The target is Protein pleiotropic regulatory locus 1 like, from Pentapetalae.

Target sequence: MATLTHHKKSVRALAQHPSENCFASASADNIKKFNLPKGEFLHNMLSQQKTIINAMAVNEEGVMVTGGDNGSLWFWDWKSGHNFQQAQTIVQPGSLDSEAGIYAISYDVTGSRLITCEADKTIKMWKEDEMATPETHPVHFKPPKDIRRF

Starting nanobody, numbered sequentially rather than by an antibody scheme: QVQLQESGGGLVQPGGSLRLSCAASGDVFDILRSGWYRQAPGHQRELVAVKFGYGKEIYTESVKGRFTISRDNARKMVYLQMNSLKPEDTAVYYCNARILRLPSGRLYLGEYWGQGTQVTVSS

Co-folded model of the target and the binder:
């Protein structure tokens, strides 16, 4: 058994890479990667999202997503540790007091769609913005046109 | 900028084999996904095979067991080995990749396509 004490703040999210023998853990201070089975620290992600991170997921492309208590979604290159895209969820109309927090995240089986569970009592399904280009609009995950529920 | 260039297409008899190659050049920081699509006249472009950076491979049902995708990361090359070719495999084959670029110290994810290479299977 091993206890890892690298984080300075509460650790609320983790994700294991689908193919590599390593995992990432997240707190408000940092996102850290560790190997398995030994649990040796590898490196930090290279930016700070500056919110409580409640949820993480990694797809087969090595895109990690982190969901913040402030409603932010950050997308990271697992291999390099660089953040390459940032998005923000939208609170549903009429719930204006509104908490934007992201509480759970999953990629679908293809890794191309994202599902978020949110403080405003919604579940959103996101897909990439097919009209974006690298020069004008970074690739984003977007909610579908019906952002409500079933 | 990133460019993808296919090669290795041609005419082959049924039951024969071909190996397609795709070279990625330009500002290639990391390849997150690479694959092959094909389009026959009068049909929509369809997935043939995709390989993710960490090794997972997906094939369309009609090519399973006959086609193999592979890559050479050091040379930025993607390959499609096509065995036991059938007339219905006749199409233009396109290389596709999702690539991170780092042109000014900020990463950009983009999707890129090659120009296509013709594969014709006929007796």
């Amino acid at each position: 058994m091993a206890t890892l004490t690298h984080h300075k703040k509460s650790v609320r999210a983790l994700a294991q890479h689908p193919s590599e023998n390593c995992f990432a853990s997240a707190s408000a201070d940092n996102i850290k990667k560790f190997n398995l089975p030994k649990g040796e620290f590898l490196h930090n992600m290279l930016s700070q999202q500056k919110t409580i991170i409640n949820a993480m997921a990694v797809n087969e492309e090595g895109v990690m997503v982190t969901g913040g208590d402030n409603g932010s979604l950050w997308f990271w290159d697992w291999k390099s540790g660089h953040n390459f895209q940032q998005a923000q969820t939208i609170v549903q109309p009429g719930s204006l007091d509104s908490e934007a927090g992201i509480y759970a995240i999953s990629y679908d089986v293809t890794g191309s769609r994202l599902i978020t569970c949110e403080a405003d009592k919604t579940i959103k399904m996101w897909k990439e913005d097919e009209m974006a280009t690298p020069e004008t609009h970074p690739v984003h995950f977007k909610p579908p046109k019906d952002i409500r529920r079933f | 900028q990133v460019q993808l260039q296919e090669s290795g297409g041609g005419l082959v008899q049924p039951g024969g084999s071909l190996r397609l190659s795709c070279a990625a050049s330009g500002d290639v920081f990391d390849i997150l996904r690479s694959g092959w699509y094909r389009q026959a006249p009068g049909h929509q472009r369809e997935l043939v095979a995709v390989k993710f950076g960490y090794g997972k491979e997906i094939y369309t049902e009609s090519v399973k067991g006959r086609f193999t995708i592979s890559r050479d990361n050091a040379r930025k090359m993607v390959y499609l080995q096509m065995n036991s070719l059938k007339p219905e495999d006749t199409a233009v084959y396109y290389c596709n990749a999702r690539i991170l670029r780092l042109p000014s110290g900020r990463l950009y994810l983009g999707e890129y396509w090659g120009q296509g290479t013709q594969v014709t299977v006929s007796s």

All structures and changes in binding described here are computed predictions, not laboratory measurements.

## Design 1: F29L+L32F+Y112F

In the starting binder, the first incumbent, Phe29 and Leu32 of CDR1 rest on target Ser80 and Glu61 respectively, while Tyr112 of CDR3 grazes target Pro134. In the event of F29L+L32F+Y112F, predicted affinity drops sharply, and the edits are discarded.

No reliable pose emerges, so there are no new contacts to read. A ring at position 32 may crowd target Glu61, but the edits cannot be judged separately.

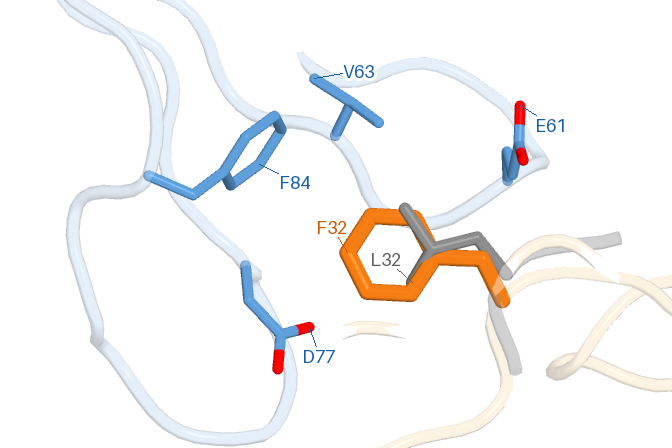
Close-up of L32F, with the old side chain gray, the new one orange, and target Glu61, Val63, Asp77 and Phe84 blue. Dashes in these pictures mark polar contacts in a single prediction; a bond that most other predictions lack is treated as absent in the text.

## Design 2: R98L+L107F

In CDR3, binder Arg98 forms salt bridges with target Glu61 and Glu128, and binder Leu107 lies against target His82 and Phe84. Relative to the incumbent, R98L+L107F is predicted to be highly detrimental to binding, and neither edit is kept.

The binder cannot be placed with confidence. Leucine cannot pair with the glutamates, a plausible cause, though the bulkier residue at 107 may contribute.

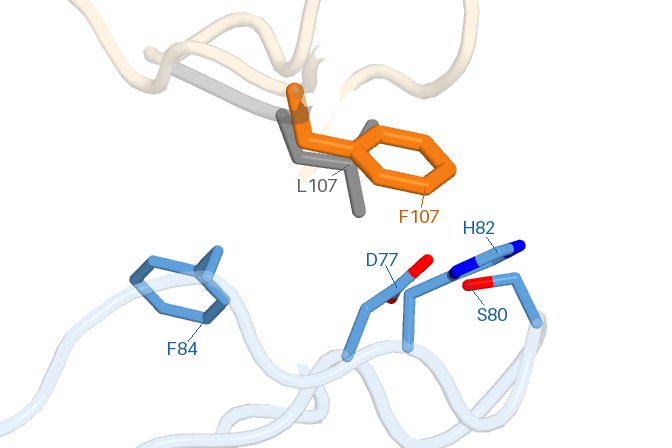
L107F overlaid on the earlier pose, beside target Asp77, Ser80, His82 and Phe84.

## Design 3: L32V

This edit shortens binder Leu32, which touches target Glu61. Under L32V, modelled binding is much worse, so leucine stays.

The complex has no dependable geometry, but the lone edit shows that position 32 is sensitive. Valine is a carbon shorter and branches next to the backbone, and it may fail to fill the space beside target Glu61.

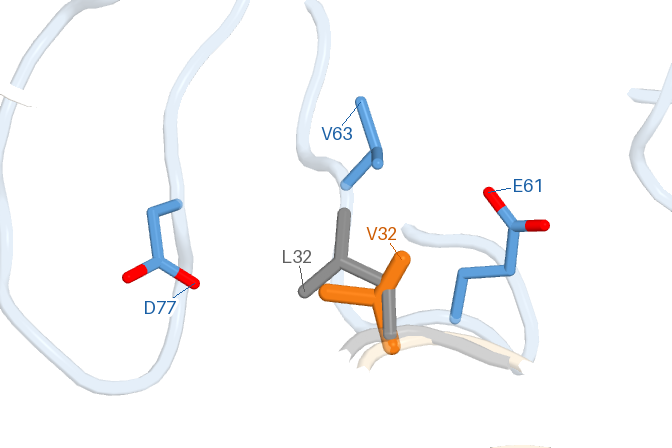
L32V overlaid on the earlier pose, near target Glu61, Val63 and Asp77.

## Design 4: R98F+L107D

Phenylalanine replaces binder Arg98, the partner of target Glu61 and Glu128, and aspartate replaces binder Leu107, which sits on target His82 and Phe84. The binder is modified through R98F+L107D, and its predicted affinity falls steeply. The incumbent stands.

With no trustworthy pose, the explanation rests on chemistry. One edit removes a positive charge from an acidic patch and the other brings a negative charge to an aromatic surface, so either could be responsible.

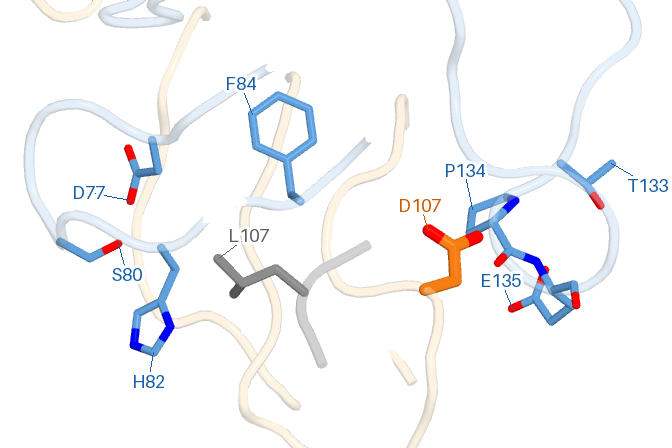
L107D overlaid on the earlier pose, among target residues including Asp77, His82, Phe84 and Pro134.

## Design 5: F29L+R98L+L107S

The binder residues edited are Phe29, on target Ser80; Arg98, paired with target Glu61 and Glu128; and Leu107, on target His82 and Phe84. For F29L+R98L+L107S, the computed binding verdict is strongly unfavorable, and nothing carries forward.

The binding mode is uncertain. Losing the charge at 98 is again a suspect, but so is the loss of nonpolar surface at 29 and 107.

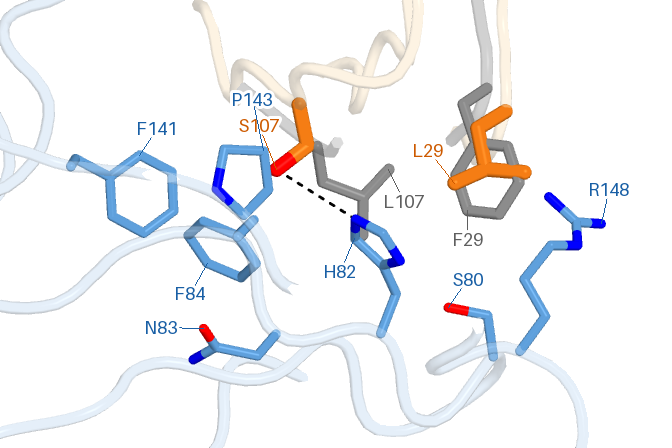
L107S and F29L, with target residues including Ser80, His82, Asn83 and Phe84.

## Design 6: L32F+R33L+Y54H

Binder Leu32 and Arg33 both touch target Glu61, the arginine also forming a salt bridge. In CDR2, binder Tyr54 nestles against target His17, Glu20, Glu61, Gly62 and Trp78. With L32F+R33L+Y54H in place, the target is predicted to be engaged far less well than by the incumbent, which remains the starting sequence.

No convincing pose is found. The missing charge at 33, the added bulk at 32 and the smaller, more polar ring at 54 are all possible causes.

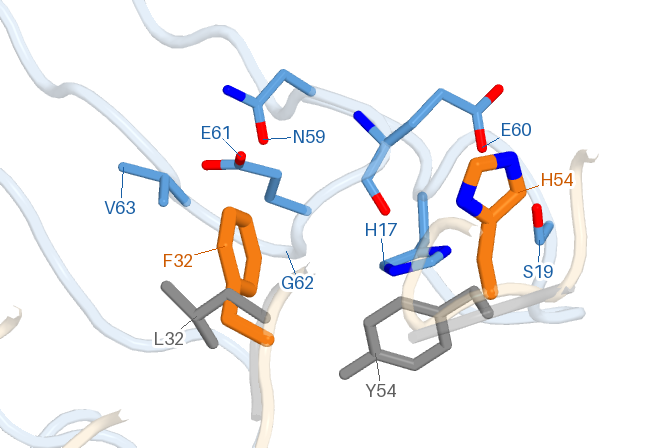
Y54H and L32F overlaid on the earlier pose, near target His17, Ser19, Glu61 and Gly62.

## Design 7: L32I+L107M

Binder Leu32, against target Glu61, and binder Leu107, against target His82 and Phe84, take other nonpolar side chains of similar size. In the event of L32I+L107M, affinity is expected to increase, and this design becomes the incumbent.

Both new residues keep their predecessors' partners, but the pose shifts. Binder Leu102 now reaches target His82, binder Leu100 leaves target Phe84, and binder Asp30 no longer sits close to the like charge of target Asp77. Relief of that repulsion may help, as may methionine's flexibility, though neither edit can be credited alone. Isoleucine branches as valine does, which suggests that valine's trouble at 32 is its size.

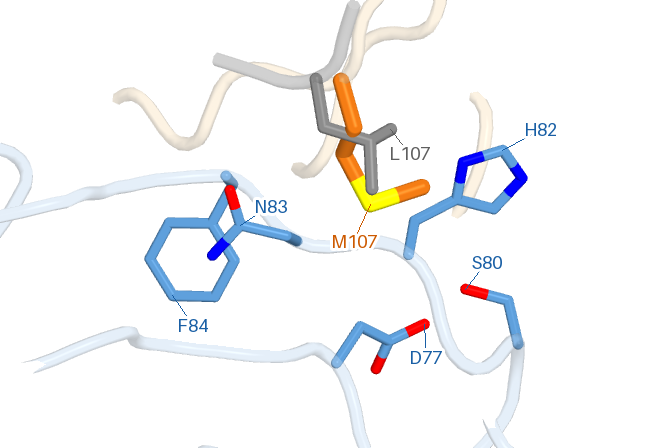
L107M with the old binder overlaid on the new pose, beside target Asp77, His82 and Phe84.

## Design 8: K56G+L102Y+M107T

Binder Lys56 in CDR2 leans on target Glu60. In CDR3, binder Leu102 and Met107 share target His82, with the methionine also covering target Phe84. K56G+L102Y+M107T is likely, by the prediction, to be very detrimental to binding, and the incumbent is retained.

The pose is too uncertain to interpret. Glycine removes a positive side chain beside an acid, tyrosine needs more room than leucine, and threonine lacks methionine's reach; any of these might matter.

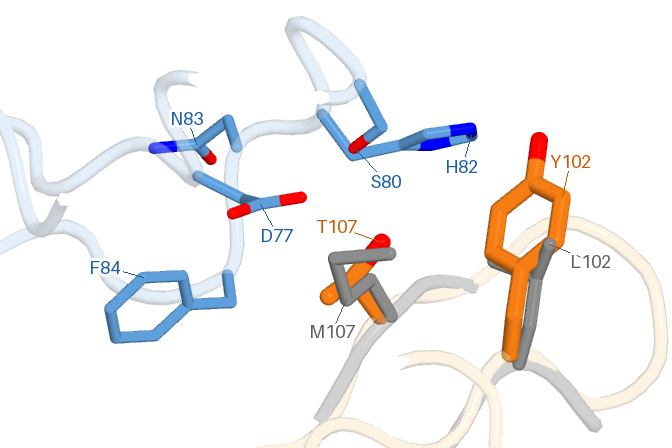
M107T and L102Y overlaid on the earlier pose, near target Asp77, His82 and Phe84.

## Design 9: G53R

Binder Gly53 in CDR2 has no side chain and makes no lasting contact with the target. Under G53R, predicted binding is better, and the edit joins L32I+L107M in the incumbent.

The arginine forms a salt bridge with target Asp77, hydrogen-bonds to the backbone of target Glu61, and lies along target Glu61 and Lys79. Elsewhere, binder Tyr54 picks up target Ser19, and binder Met107 picks up target Asp77. The gain probably comes from a long, positive side chain reaching polar groups that glycine cannot.

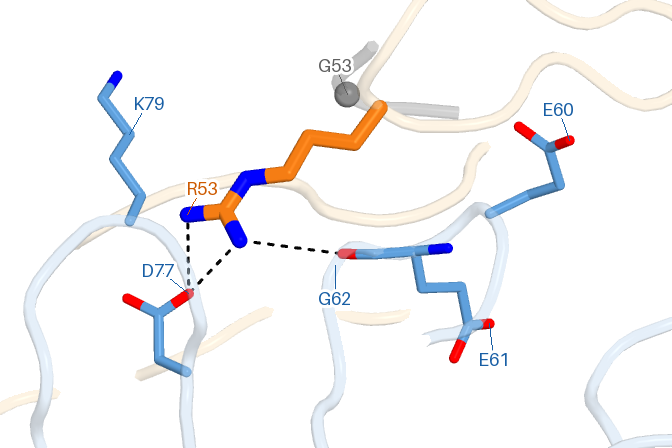
G53R with target Glu60, Glu61, Gly62, Asp77 and Lys79.

## Design 10: R98K+L100H+L109F

These edits all fall in the binder's CDR3, where Arg98 bridges target Glu61 and Glu128, Leu100 meets target Asp77, and Leu109 meets target Phe84. Once the binder is modified through R98K+L100H+L109F, its computed affinity falls a long way, and the set is dropped.

No well-defined complex is available to explain this. Lysine preserves the charge, so the polar histidine or the larger residue at 109 may be the problem, but this design cannot tell.

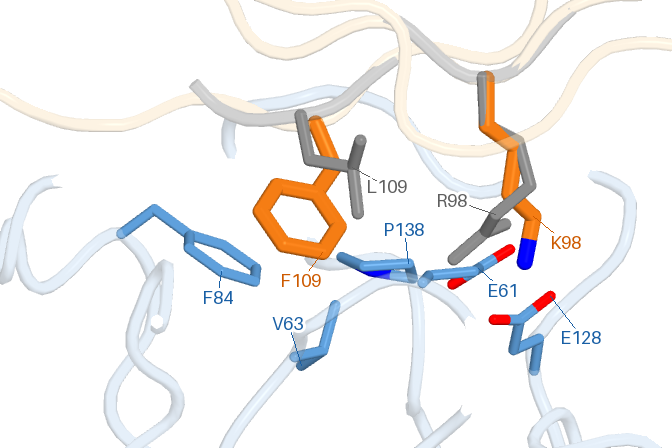
R98K and L109F overlaid on the earlier pose, with target Glu61, Phe84, Glu128 and Pro138.

## Design 11: R53N

Binder Arg53, which engages target Asp77, Lys79 and the Glu61 backbone, becomes a shorter, neutral amide. Looking at R53N, the predicted binding verdict is unfavorable, so arginine stays.

Asparagine only brushes target Glu60 and Glu61. The salt bridge and hydrogen bond vanish, along with the contacts of binder Tyr54 with target Ser19 and binder Met107 with target Asp77. Polarity alone seems insufficient here: the position probably needs length, positive charge or both.

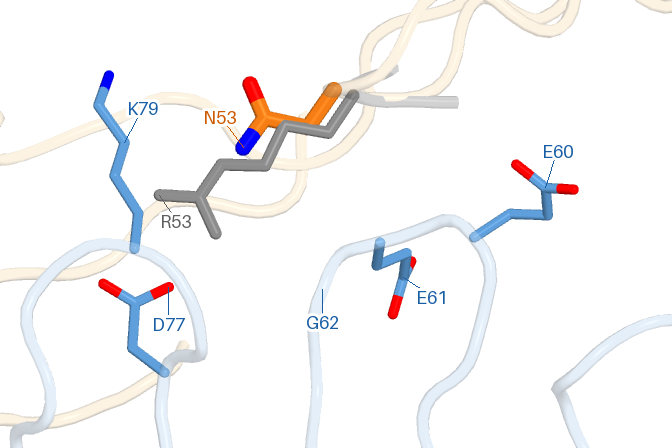
R53N with target Glu60, Glu61, Gly62, Asp77 and Lys79.

## Design 12: Y54W+R98K+L100F

In the incumbent binder, Tyr54 contacts target His17, Ser19, Glu20 and Gly62, Arg98 pairs with target Glu61 and Glu128, and Leu100 touches target Asp77. With Y54W+R98K+L100F in place, the target is expected to be engaged better than by the incumbent, and all three edits carry forward.

Binder Trp54 trades target Glu20 for Trp78 and keeps the other partners. Binder Lys98 preserves the salt bridges, and binder Phe100 spans target Asp77 and Phe84. Binder Leu109 gains a backbone-to-backbone hydrogen bond with target Val139, while binder Arg53 loses its packing against target Glu61 but keeps the hydrogen bond. Larger rings reaching aromatic neighbors could explain the gain, although no edit is isolated.

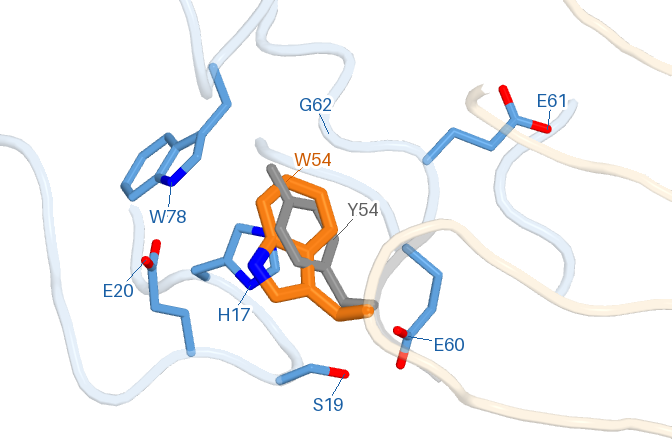
Y54W among target residues including His17, Ser19, Glu20, Gly62 and Trp78.

## Design 13: R53G+M107L

Two binder positions return to their starting residues: Arg53, which holds target Glu61, Asp77 and Lys79, and Met107, which covers target Asp77, His82 and Phe84. In the event of R53G+M107L, modelled affinity decreases greatly, and both reversions are rejected.

Glycine makes no stable contact, leucine retains only target His82, and binder Asp30 is again near target Asp77. That target aspartate thus exchanges a positive partner for a negative neighbor, which probably accounts for part of the loss.

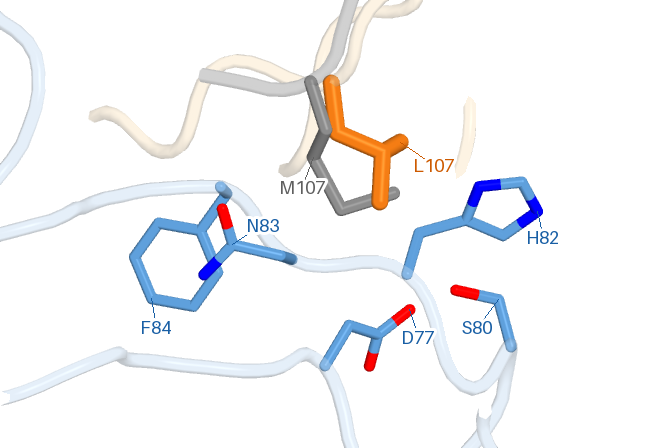
M107L with target Asp77, Ser80, His82, Asn83 and Phe84.

## Design 14: F52I+K56V+F100L

In CDR2, binder Phe52 lies across target Glu60 and Glu61, and binder Lys56 adjoins target Glu60. Binder Phe100 rests on target Asp77 and Phe84. Relative to the incumbent, F52I+K56V+F100L is predicted to be detrimental to binding, and it is not adopted.

On the binder, Ile52 keeps both glutamates, but Val56 merely skims target Ser19 and Glu60, and Leu100 loses target Phe84. Binder Trp54 gains target Glu61 as binder Ile32 loses it, and binder Arg53 parts from target Lys79. Each new side chain is smaller, so looser packing is a reasonable inference.

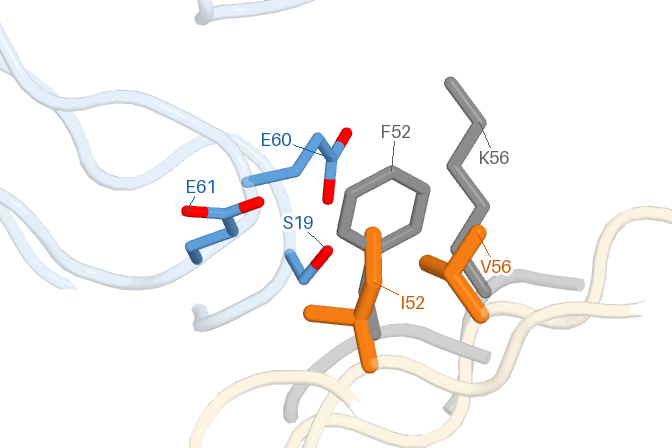
F52I and K56V with target Ser19, Glu60 and Glu61.

## Design 15: W54Y+M107I

Binder Trp54 sits against target His17, Ser19, Gly62 and Trp78, and binder Met107 against target Asp77, His82 and Phe84. Under W54Y+M107I, computed binding is worse, and the incumbent is unchanged.

Tyrosine touches target Glu20 instead of Trp78, and isoleucine misses target Asp77. Binder Arg53 settles back against target Glu61, apparently without compensating. Reduced reach at either edited position could explain the result.

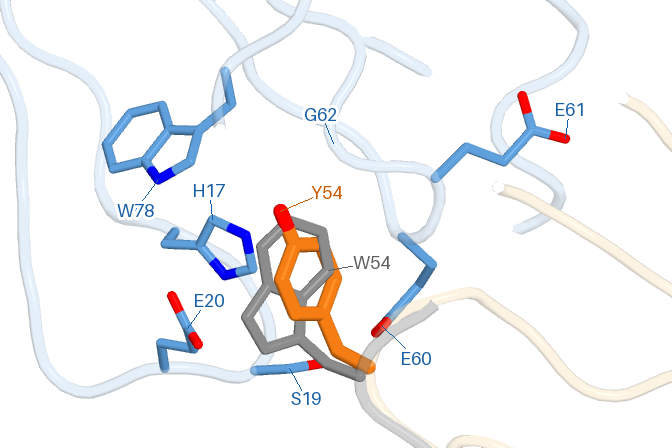
W54Y among target residues including His17, Ser19, Glu20, Gly62 and Trp78.

## The resulting binder

Design 12 is the best overall, carrying L32I+G53R+Y54W+R98K+L100F+L107M. It is predicted to bind far better than the starting nanobody, and its interface is modelled with confidence.

Final sequence: QVQLQESGGGLVQPGGSLRLSCAASGDVFDIIRSGWYRQAPGHQRELVAVKFRWGKEIYTESVKGRFTISRDNARKMVYLQMNSLKPEDTAVYYCNAKIFRLPSGRMYLGEYWGQGTQVTVSS

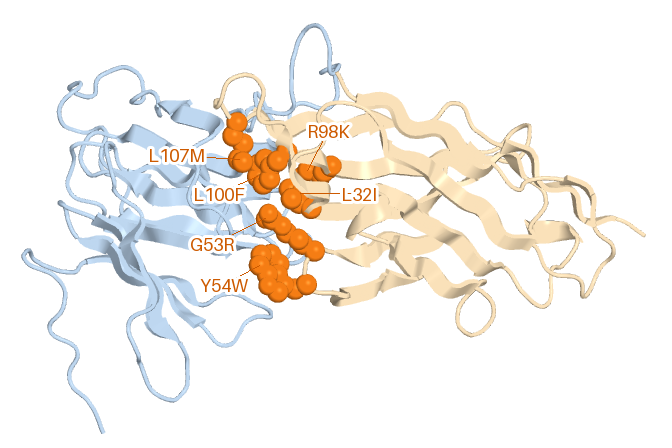
The whole final complex, with the target pale blue, the binder pale orange, and side chains that differ from the start as orange spheres.

## What this target wants

The predictions favor positive charges facing the target's acids: binder Arg33 at target Glu61, lysine or arginine at binder position 98 between target Glu61 and Glu128, and binder Arg53 at target Asp77. The case for Arg53 is the clearest, since it outperforms both glycine and asparagine in single edits.

Around these charges, the predictions favor side chains large enough to reach the target's surface. Binder Trp54 extends to target Trp78, while binder Phe100, the flexible Met107, Leu102 and Leu109 together cover target His82 and Phe84. Binder Phe52 and Lys56 are retained beside target Glu60, and position 32 suits an aliphatic residue the size of isoleucine or leucine. Most of these preferences come from combined edits and are correspondingly less certain.

The predictions argue against valine at 32 and a short, neutral residue at 53. More tentatively, they disfavor a ring at 32, removal of the positive charge at 33, 56 or 98, small polar or acidic residues at 107, and poses that leave binder Asp30 next to target Asp77.